# Swapping side chains in a minibinder against a Methylococcaceae peroxidase

Target, a peroxidase from Methylococcaceae: MENIAGLLAKYPRRGILLFKLMEEIKGCFSPLSKGMRELIMFYTSDLNHSESCYKANKSLCKELNIDESIYAQLKVDIESAKVDEKLKPILRFVKKLTLTPDQITQADINPIYEIGWDEHALLDTVRLCAVMNCMNRLTMGIGIDKKATESKQKQTTIKSTAVYHS

Starting minibinder: VLFDSFFGNSAFLIRKFGFKDPEEFLRVLEKALENMEDKAAKFGATDDDLEEIREVDEFIREFARRLRQ

The two are predicted to dock like this:
């Protein structure tokens, strides 16, 4: 299976359901602005090194009032990024939820409430992070042979690589 | 206003699915539908197979309509 196109061709209902889920989560009413939701999805993809999943679309950035330089800033550091301060506890939570989800505790959630978000915003954050992680894994797991895999990944290919097949 | 936002979101989601543009996404689905119909013609179809064909066809038609707006 070479890429998402091959998966969609073989299992179109499953692909359509995933596409519709993404549309619903991105398009729903939320305490999070559309721009904030976009940044959550971008940051999740960046943490997973899924550049193909998340490149700023210039027309969408203009529509959502996202300064394109923010993407570069978030790649460097949440704390120094020129984003709404209310978003920073959310992004710290997204980082932990993405990288070490088994270590999430109330201590990660409390700062989100303390800065003024409600449970609706927290749940939307979790949903966005979860579905974007799903997409990141799907695109990376399927597209591994379709990426030009030579120079970009050479040094990290070690012996203890894949637990494949099951 | 909202039309432009919805159209932009769909194009953006297409990129996340690994397609270069919405037309490529649609072509893949149309080919999948054709293959499903060919299999149904050759080997018969269960009720679930027929429902899947209908669902894919309906999505293709709706998505194509949105692309033209």
């Amino acid at each position: 299976m070479e890429n998402i196109a091959g998966l969609l061709a073989k299992y179109p209902r499953r692909g359509i359901l995933l596409f519709k889920l993404m549309e619903e989560i991105k398009g729903c009413f939320s305490p999070l602005s559309k721009g904030m939701r976009e940044l959550i999805m971008f940051y999740t993809s960046d943490l997973n090194h899924s550049e193909s999943c998340y490149k700023a679309n210039k027309s969408l950035c203009k529509e959502l009032n996202i300064d394109e330089s923010i993407y570069a800033q978030l790649k460097v550091d949440i704390e120094s990024a020129k984003v709404d301060e209310k978003l920073k506890p959310i992004l710290r939570f997204v980082k932990k939820l993405t990288l070490t989800p088994d270590q999430i505790t109330q201590a990660d959630i409390n700062p989100i409430y303390e800065i003024g978000w409600d449970e609706h915003a927290l749940l939307d954050t979790v949903r966005l992070c979860a579905v974007m992680n799903c997409m990141n894994r799907l695109t990376m797991g399927i597209g591994i042979d379709k990426k030009a895999t030579e120079s970009k990944q050479k040094q990290t290919t070690i012996k203890s690589t894949a637990v494949y097949h099951s | 206003v909202l039309f432009d936002s919805f159209f932009g979101n769909s194009a953006f989601l297409i990129r996340k699915f690994g397609f270069k543009d919405p037309e490529e996404f649609l072509r893949v689905l149309e080919k999948a539908l054709e293959n499903m119909e060919d299999k149904a013609a050759k080997f018969g179809a269960t009720d679930d197979d027929l429902e899947e064909i209908r669902e894919v066809d309906e999505f293709i038609r709706e998505f194509a309509r949105r692309l033209r707006q």

Every structure and effect described here is a computed prediction, not a measurement.

## Step 1: E55K

What happens when E55K reverses a charge on the binder's helix 3?

Prediction: Computed binding goes down, and the starting design remains the parent sequence. Binder E55 forms a salt bridge with target R13. Lysine still lies against that arginine but sets positive beside positive, and binder D48 also loses its salt bridge and hydrogen bond to R13. This part of the target seems to favor acidic partners.

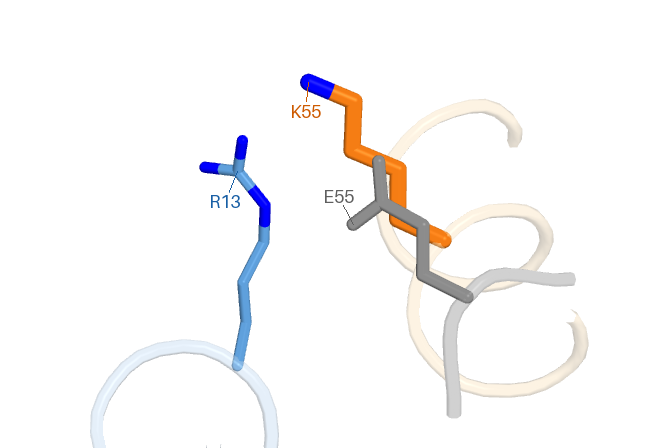
E55K beside target R13, with the old side chain in gray, the new one in orange and the target in blue. Each close-up shows one of several predicted models, with close polar atoms joined by dashes; some don't hold up in repeat predictions, and the text doesn't count them.

## Step 2: F12D

How does F12D, from aromatic to acidic, fare on helix 1?

Prediction: The modelled interface improves, and F12D enters the parent sequence. The phenylalanine rests against target E38 and L60. Aspartate keeps the L60 contact and adds a salt bridge to target K26, which probably outweighs the cost of sitting near the negative E38.

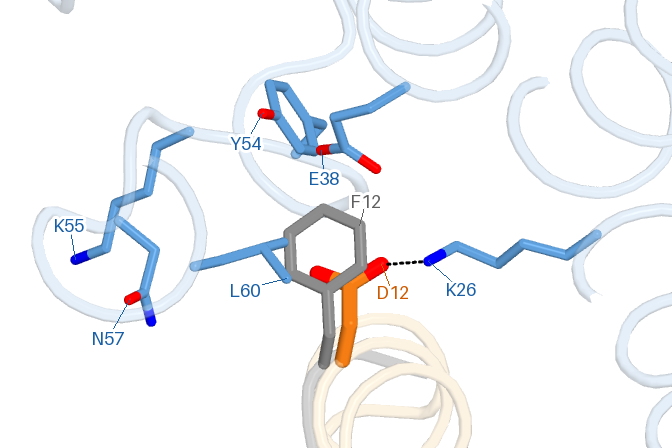
F12D among target K26, E38, N57 and L60.

## Step 3: S10R/F17R/E52D/F63Y

What follows from S10R/F17R on helix 1 with E52D/F63Y on helix 3?

Prediction: Predicted binding is much weaker, so the swaps are dropped. The variant has no reliable placement on the target. In the parent sequence, S10 hydrogen-bonds to target E23, E52 to the backbone of target R13, and F63 touches target F19. Binder F17 nestles among target I4, L18, F19, M22 and M135. Putting a charge into that greasy pocket is a likely cause, though no swap is tested alone.

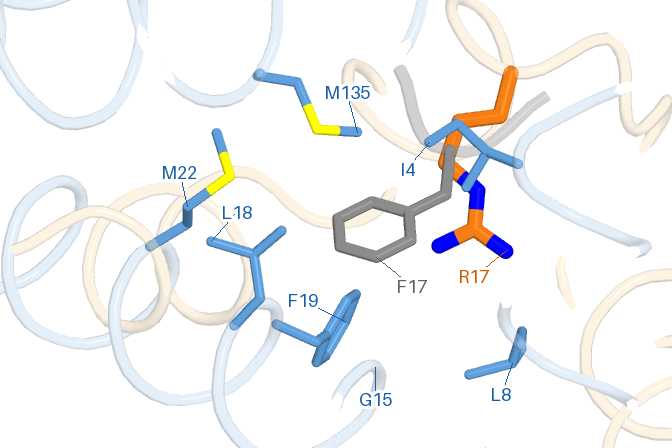
F17R overlaid on the parent's pose, with target I4, L18, F19, M22 and M135.

## Step 4: E55T/V56M/R66D

What do E55T/V56M/R66D, all on helix 3, do together?

Prediction: The modelled interface deteriorates sharply, and the parent sequence stays. E55T gives up the salt bridge to target R13, and R66D the one to target E23. Binder V56 sits on target P12 and I16, whereas the longer methionine meets L8 and P12. The whole binder shifts, and its D12 parts from target K26. Lost charge pairing and added bulk may both contribute.

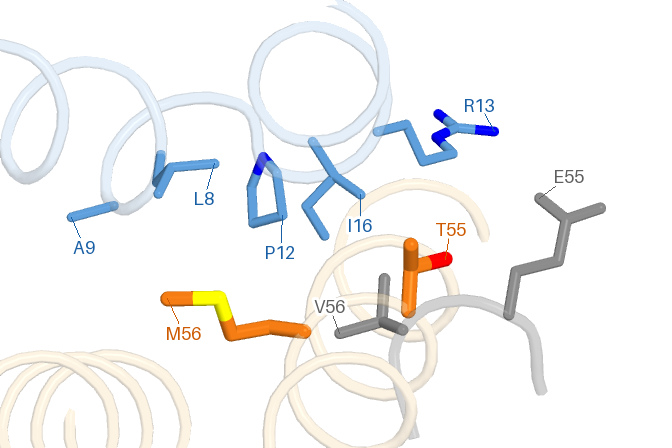
V56M and E55T with target L8, P12, R13 and I16.

## Step 5: G8S/V28F/A32L/D48N

How does the design respond to G8S/V28F/A32L/D48N, spread over all three helices?

Prediction: Computed binding is about the same, and the parent sequence is kept. Binder position 8 only grazes the target either way. On helix 2, V28F trades target A9 for A5 and L8, while A32L stays on A9 and P12. D48N loses the salt bridge to target R13 but still hydrogen-bonds to it. These positions appear tolerant, although gains and losses could be cancelling.

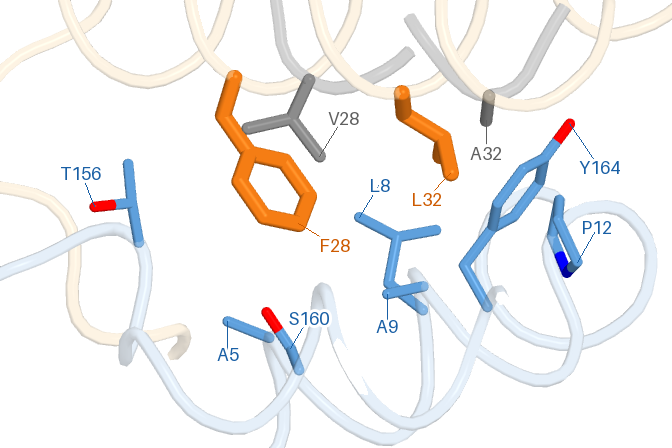
V28F and A32L near target A5, L8, A9 and P12.

## Step 6: D4M/K16E/E51Y/F59M

What is the effect of D4M/K16E/E51Y/F59M, spanning the N-terminal loop and helices 1 and 3?

Prediction: Computed binding goes down steeply, and none of the swaps is kept. Binder K16 lies against target Y54 and M132. Glutamate leaves them and pairs with target K26, close to the like-charged E38, while binder D12 loses its own bridge to K26. F59M keeps target I16 but lets go of F19 and K20. Binder positions 4 and 51 hardly reach the target, making K16E and F59M the likelier causes.

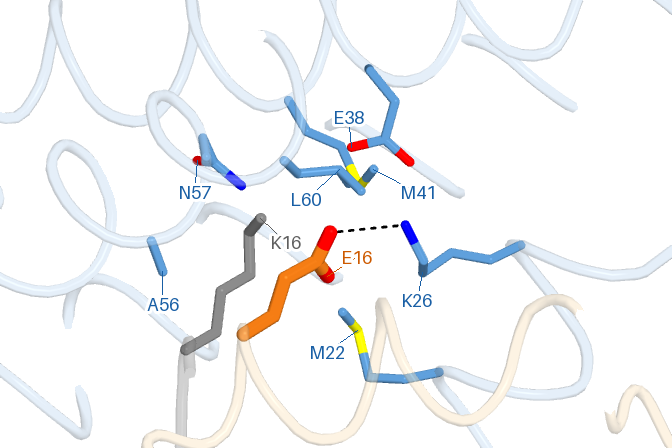
K16E with target M22, K26, E38 and M41.

## Step 7: V1S/S10A/L13V

What comes of V1S at the N-terminus with S10A/L13V on helix 1?

Prediction: Predicted binding is stronger, and all three swaps join the parent sequence. Binder V13 keeps the leucine's contacts with target F19, M22 and E23 and adds K26, while binder K16 gains target M22. S10A gives up a hydrogen bond to target E23, and position 1 has no lasting contact before or after. Smaller side chains may let helix 1 settle more snugly, but the credit cannot be divided.

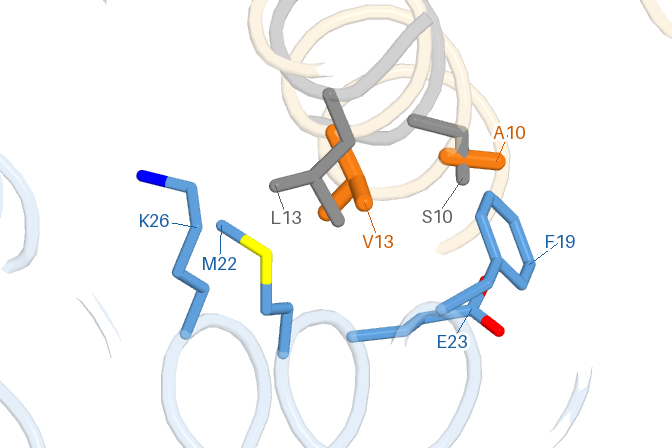
L13V and S10A facing target F19, M22, E23 and K26.

## Step 8: L29V/A32L/E52W

How do L29V/A32L on helix 2 and E52W on helix 3 play out?

Prediction: The modelled interface deteriorates greatly, so the parent sequence stands. Where this variant sits is uncertain, leaving only the old contacts as clues: binder L29 on target L8 and I16, A32 on target A9 and P12, and E52 on target R13. Since A32L appears tolerated in step 5, suspicion falls on the shortened side chain at 29 or the bulky, uncharged one at 52.

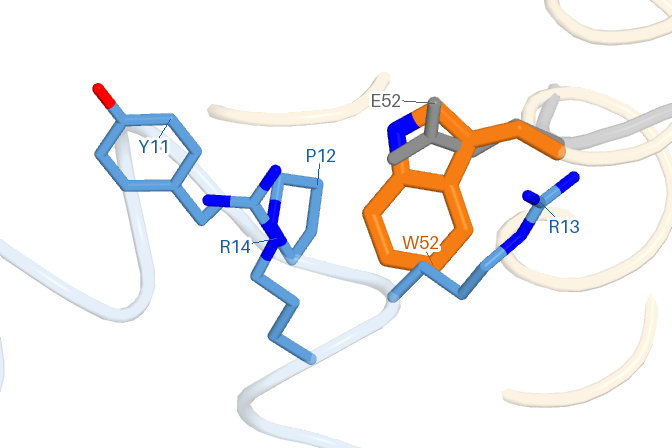
E52W overlaid on the parent's pose, with target Y11, P12, R13 and R14.

## Step 9: V13A/M36L/D48R/E52L

What happens with V13A/M36L/D48R/E52L, which alters every helix?

Prediction: Predicted binding is far weaker, and the set is discarded. V13A holds on to target F19 and M22 but loses E23 and K26, and M36L leaves only a glancing contact with target P12. D48R replaces a salt bridge to target R13 with a like charge, while E52L still touches R13 but removes another nearby acid. Repulsion and thinner packing plausibly add up.

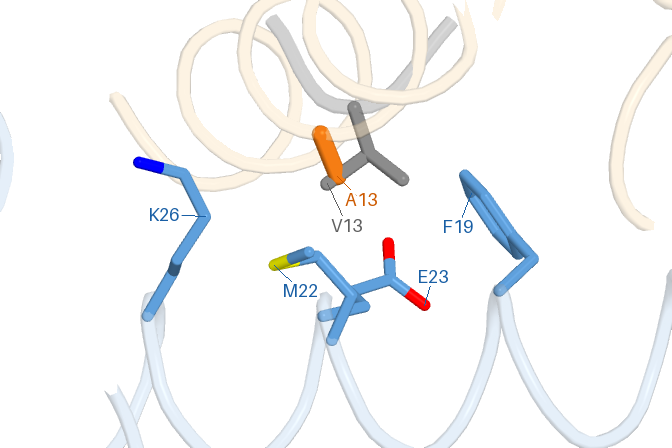
V13A opposite target F19, M22, E23 and K26.

## Step 10: N9A/K16M

What does N9A/K16M do by making helix 1 less polar?

Prediction: Computed binding goes up, and this becomes the parent sequence. Binder K16 bridges to target E38, but sits near the positive K26 and against M22, M41, Y54 and M132. Methionine gives up the bridge and Y54, keeps those methionines, and adds packing with target K26 and L60. A flexible, neutral chain probably suits this largely nonpolar site. N9A, which moves its contact from target G27 to K26, may also contribute.

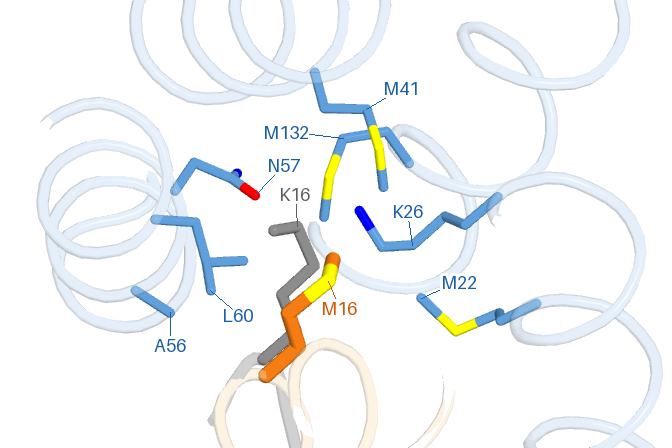
K16M amid target M22, K26, M41, L60 and M132.

## Step 11: F7L

How does F7L, in the N-terminal loop, affect the design?

Prediction: The modelled interface deteriorates markedly, so the parent sequence keeps F7. Neither side chain makes a stable contact with the target. Elsewhere, binder M16 loses target M41, and binder D48 its salt bridge to target R13. The effect may be indirect, as contacts at position 7 do not explain it.

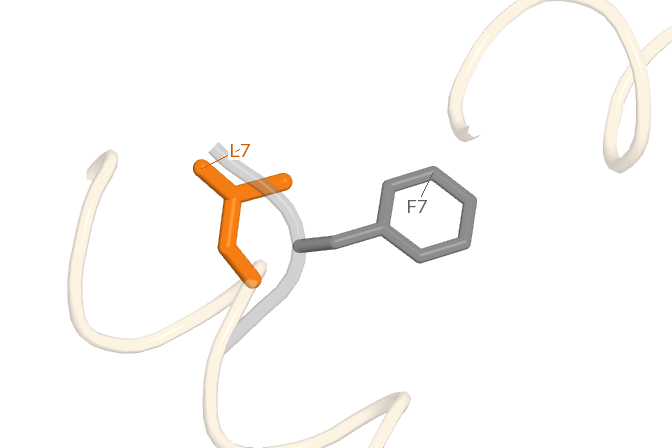
F7L, with no target residue near enough to draw.

## Step 12: R15K/M16Q/V28T

What results from R15K/M16Q on helix 1 with V28T on helix 2?

Prediction: Predicted binding is essentially unchanged, and the swaps are not adopted. Binder K15 reproduces the arginine's contact with target L60 and its salt bridge to E63. M16Q loses target M41 and M132 but hydrogen-bonds to K26, perhaps an even exchange. V28T keeps target A9 and loses L8.

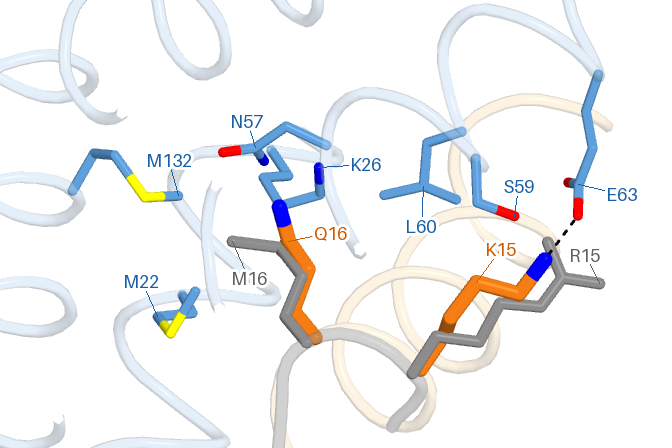
M16Q and R15K with target M22, K26, L60, E63 and M132.

## Step 13: D4Y/S5K/R15K

How does D4Y/S5K in the N-terminal loop fare alongside R15K?

Prediction: Computed binding stays roughly level, and the parent sequence is retained. Binder positions 4 and 5 form no lasting contact before or after, and K15 again stands in for arginine at target L60 and E63. Binder A9 picks up target E23, with no evident benefit.

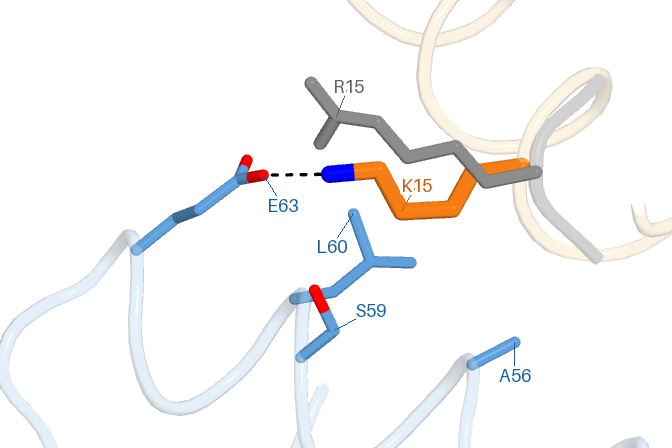
R15K beside target A56, S59, L60 and E63.

## Step 14: F25H/E52K/E55D

What follows from F25H on helix 2 with E52K/E55D on helix 3?

Prediction: Predicted binding is much weaker, leaving the parent sequence in place. No dependable bound arrangement emerges. Binder F25 normally covers target L8 and F19, a poor setting for polar histidine. E52K puts a positive charge where glutamate meets target R13, and E55D shortens a side chain that forms a salt bridge with it. Any of these could be responsible.

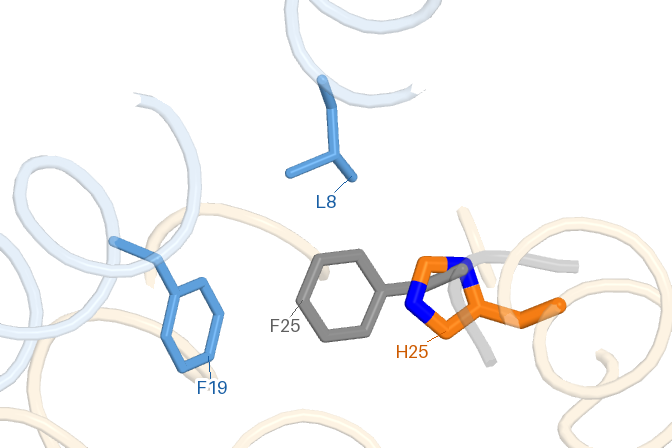
F25H overlaid on the parent's pose, with target L8 and F19.

## Step 15: R15N/E55L/F63Y

What do R15N on helix 1 and E55L/F63Y on helix 3 change?

Prediction: Computed binding goes down, and the swaps are set aside. R15N loses target L60 and the salt bridge to E63, merely brushing N57. E55L loses the bridge to target R13. Binder Y63 meets target F19 more fully than the phenylalanine does, but apparently cannot make up for the missing charge pairs.

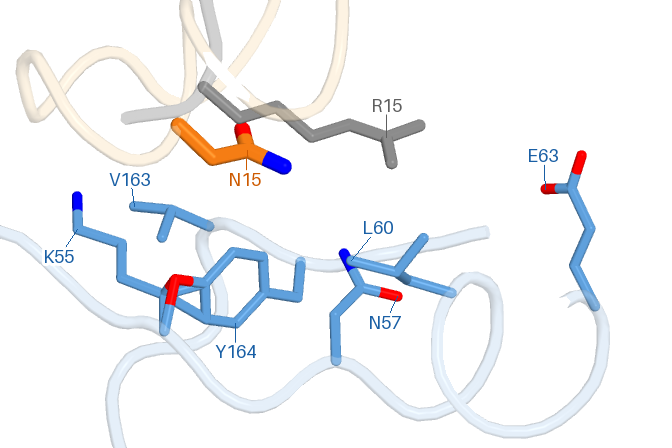
R15N near target N57, L60 and E63.

## Step 16: D4Y/F6S/I14V/R15K

How does D4Y/F6S in the N-terminal loop combine with I14V/R15K on helix 1?

Prediction: The modelled interface improves, and all four swaps are carried forward. Where binder D4 has no stable contact, Y4 hydrogen-bonds to target K26 and lies against K26, G27, K34 and R37. Binder S1 gains a backbone hydrogen bond with target K34, and binder F3 meets target F29. Position 6 stays free, V14 keeps target F19, and K15 keeps target L60 and E63. Because D4Y and R15K bring no gain alongside S5K in step 13, the loop's docking seems to depend on context, perhaps F6S or I14V.

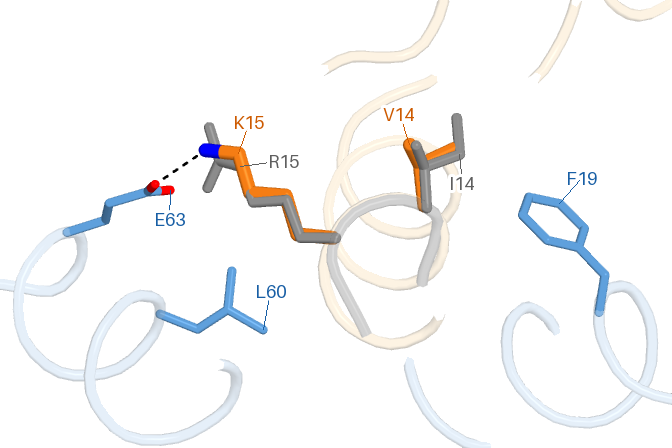
R15K and I14V with target F19, L60 and E63.

## The resulting design

The best design comes from step 16, with predicted binding far stronger than at the start and a confidently modelled interface. It carries V1S/D4Y/F6S/N9A/S10A/F12D/L13V/I14V/R15K/K16M.

Final sequence: SLFYSSFGAAADVVKMFGFKDPEEFLRVLEKALENMEDKAAKFGATDDDLEEIREVDEFIREFARRLRQ

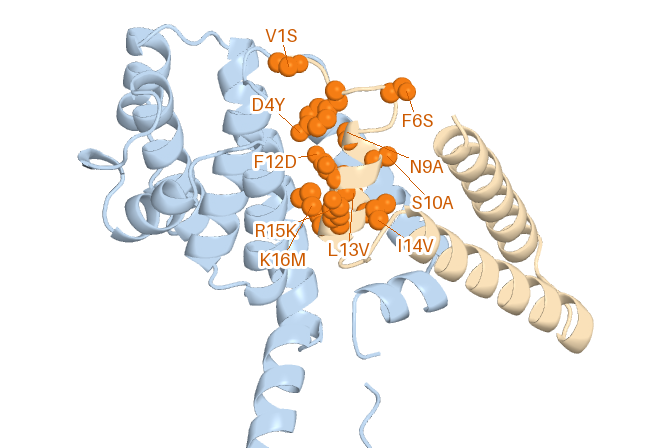
The whole final complex, with the target in pale blue, the binder in pale orange and side chains that differ from the start as orange spheres.

## What this target wants

The predictions favor a nonpolar core bordered by matched charges. Binder F17 fills the pocket around target L18, F19 and M135, while binder F25, L29, V56 and F59 cover the surface formed by target L8, P12, I16 and F19. On helix 1, they favor small residues at 9 and 10, valine at 13, and a long, neutral side chain at 16, either methionine or glutamine. Most of these preferences are inferred from grouped swaps.

At the edges, target R13 is best met by binder acids, most clearly E55, supported by E52 and D48, although asparagine appears tolerated at 48. Binder D12 pairs with target K26, lysine or arginine at 15 with target E63, and binder R66 with target E23. In a suitable loop sequence, binder Y4 extends the interface to target K34 and R37.

The predictions argue against positive charges near target R13, charged or polar replacements for binder F17 and F25, an acid at binder position 16, and giving up several salt bridges together. They also favor keeping binder F7, even though it has no lasting contact with the target.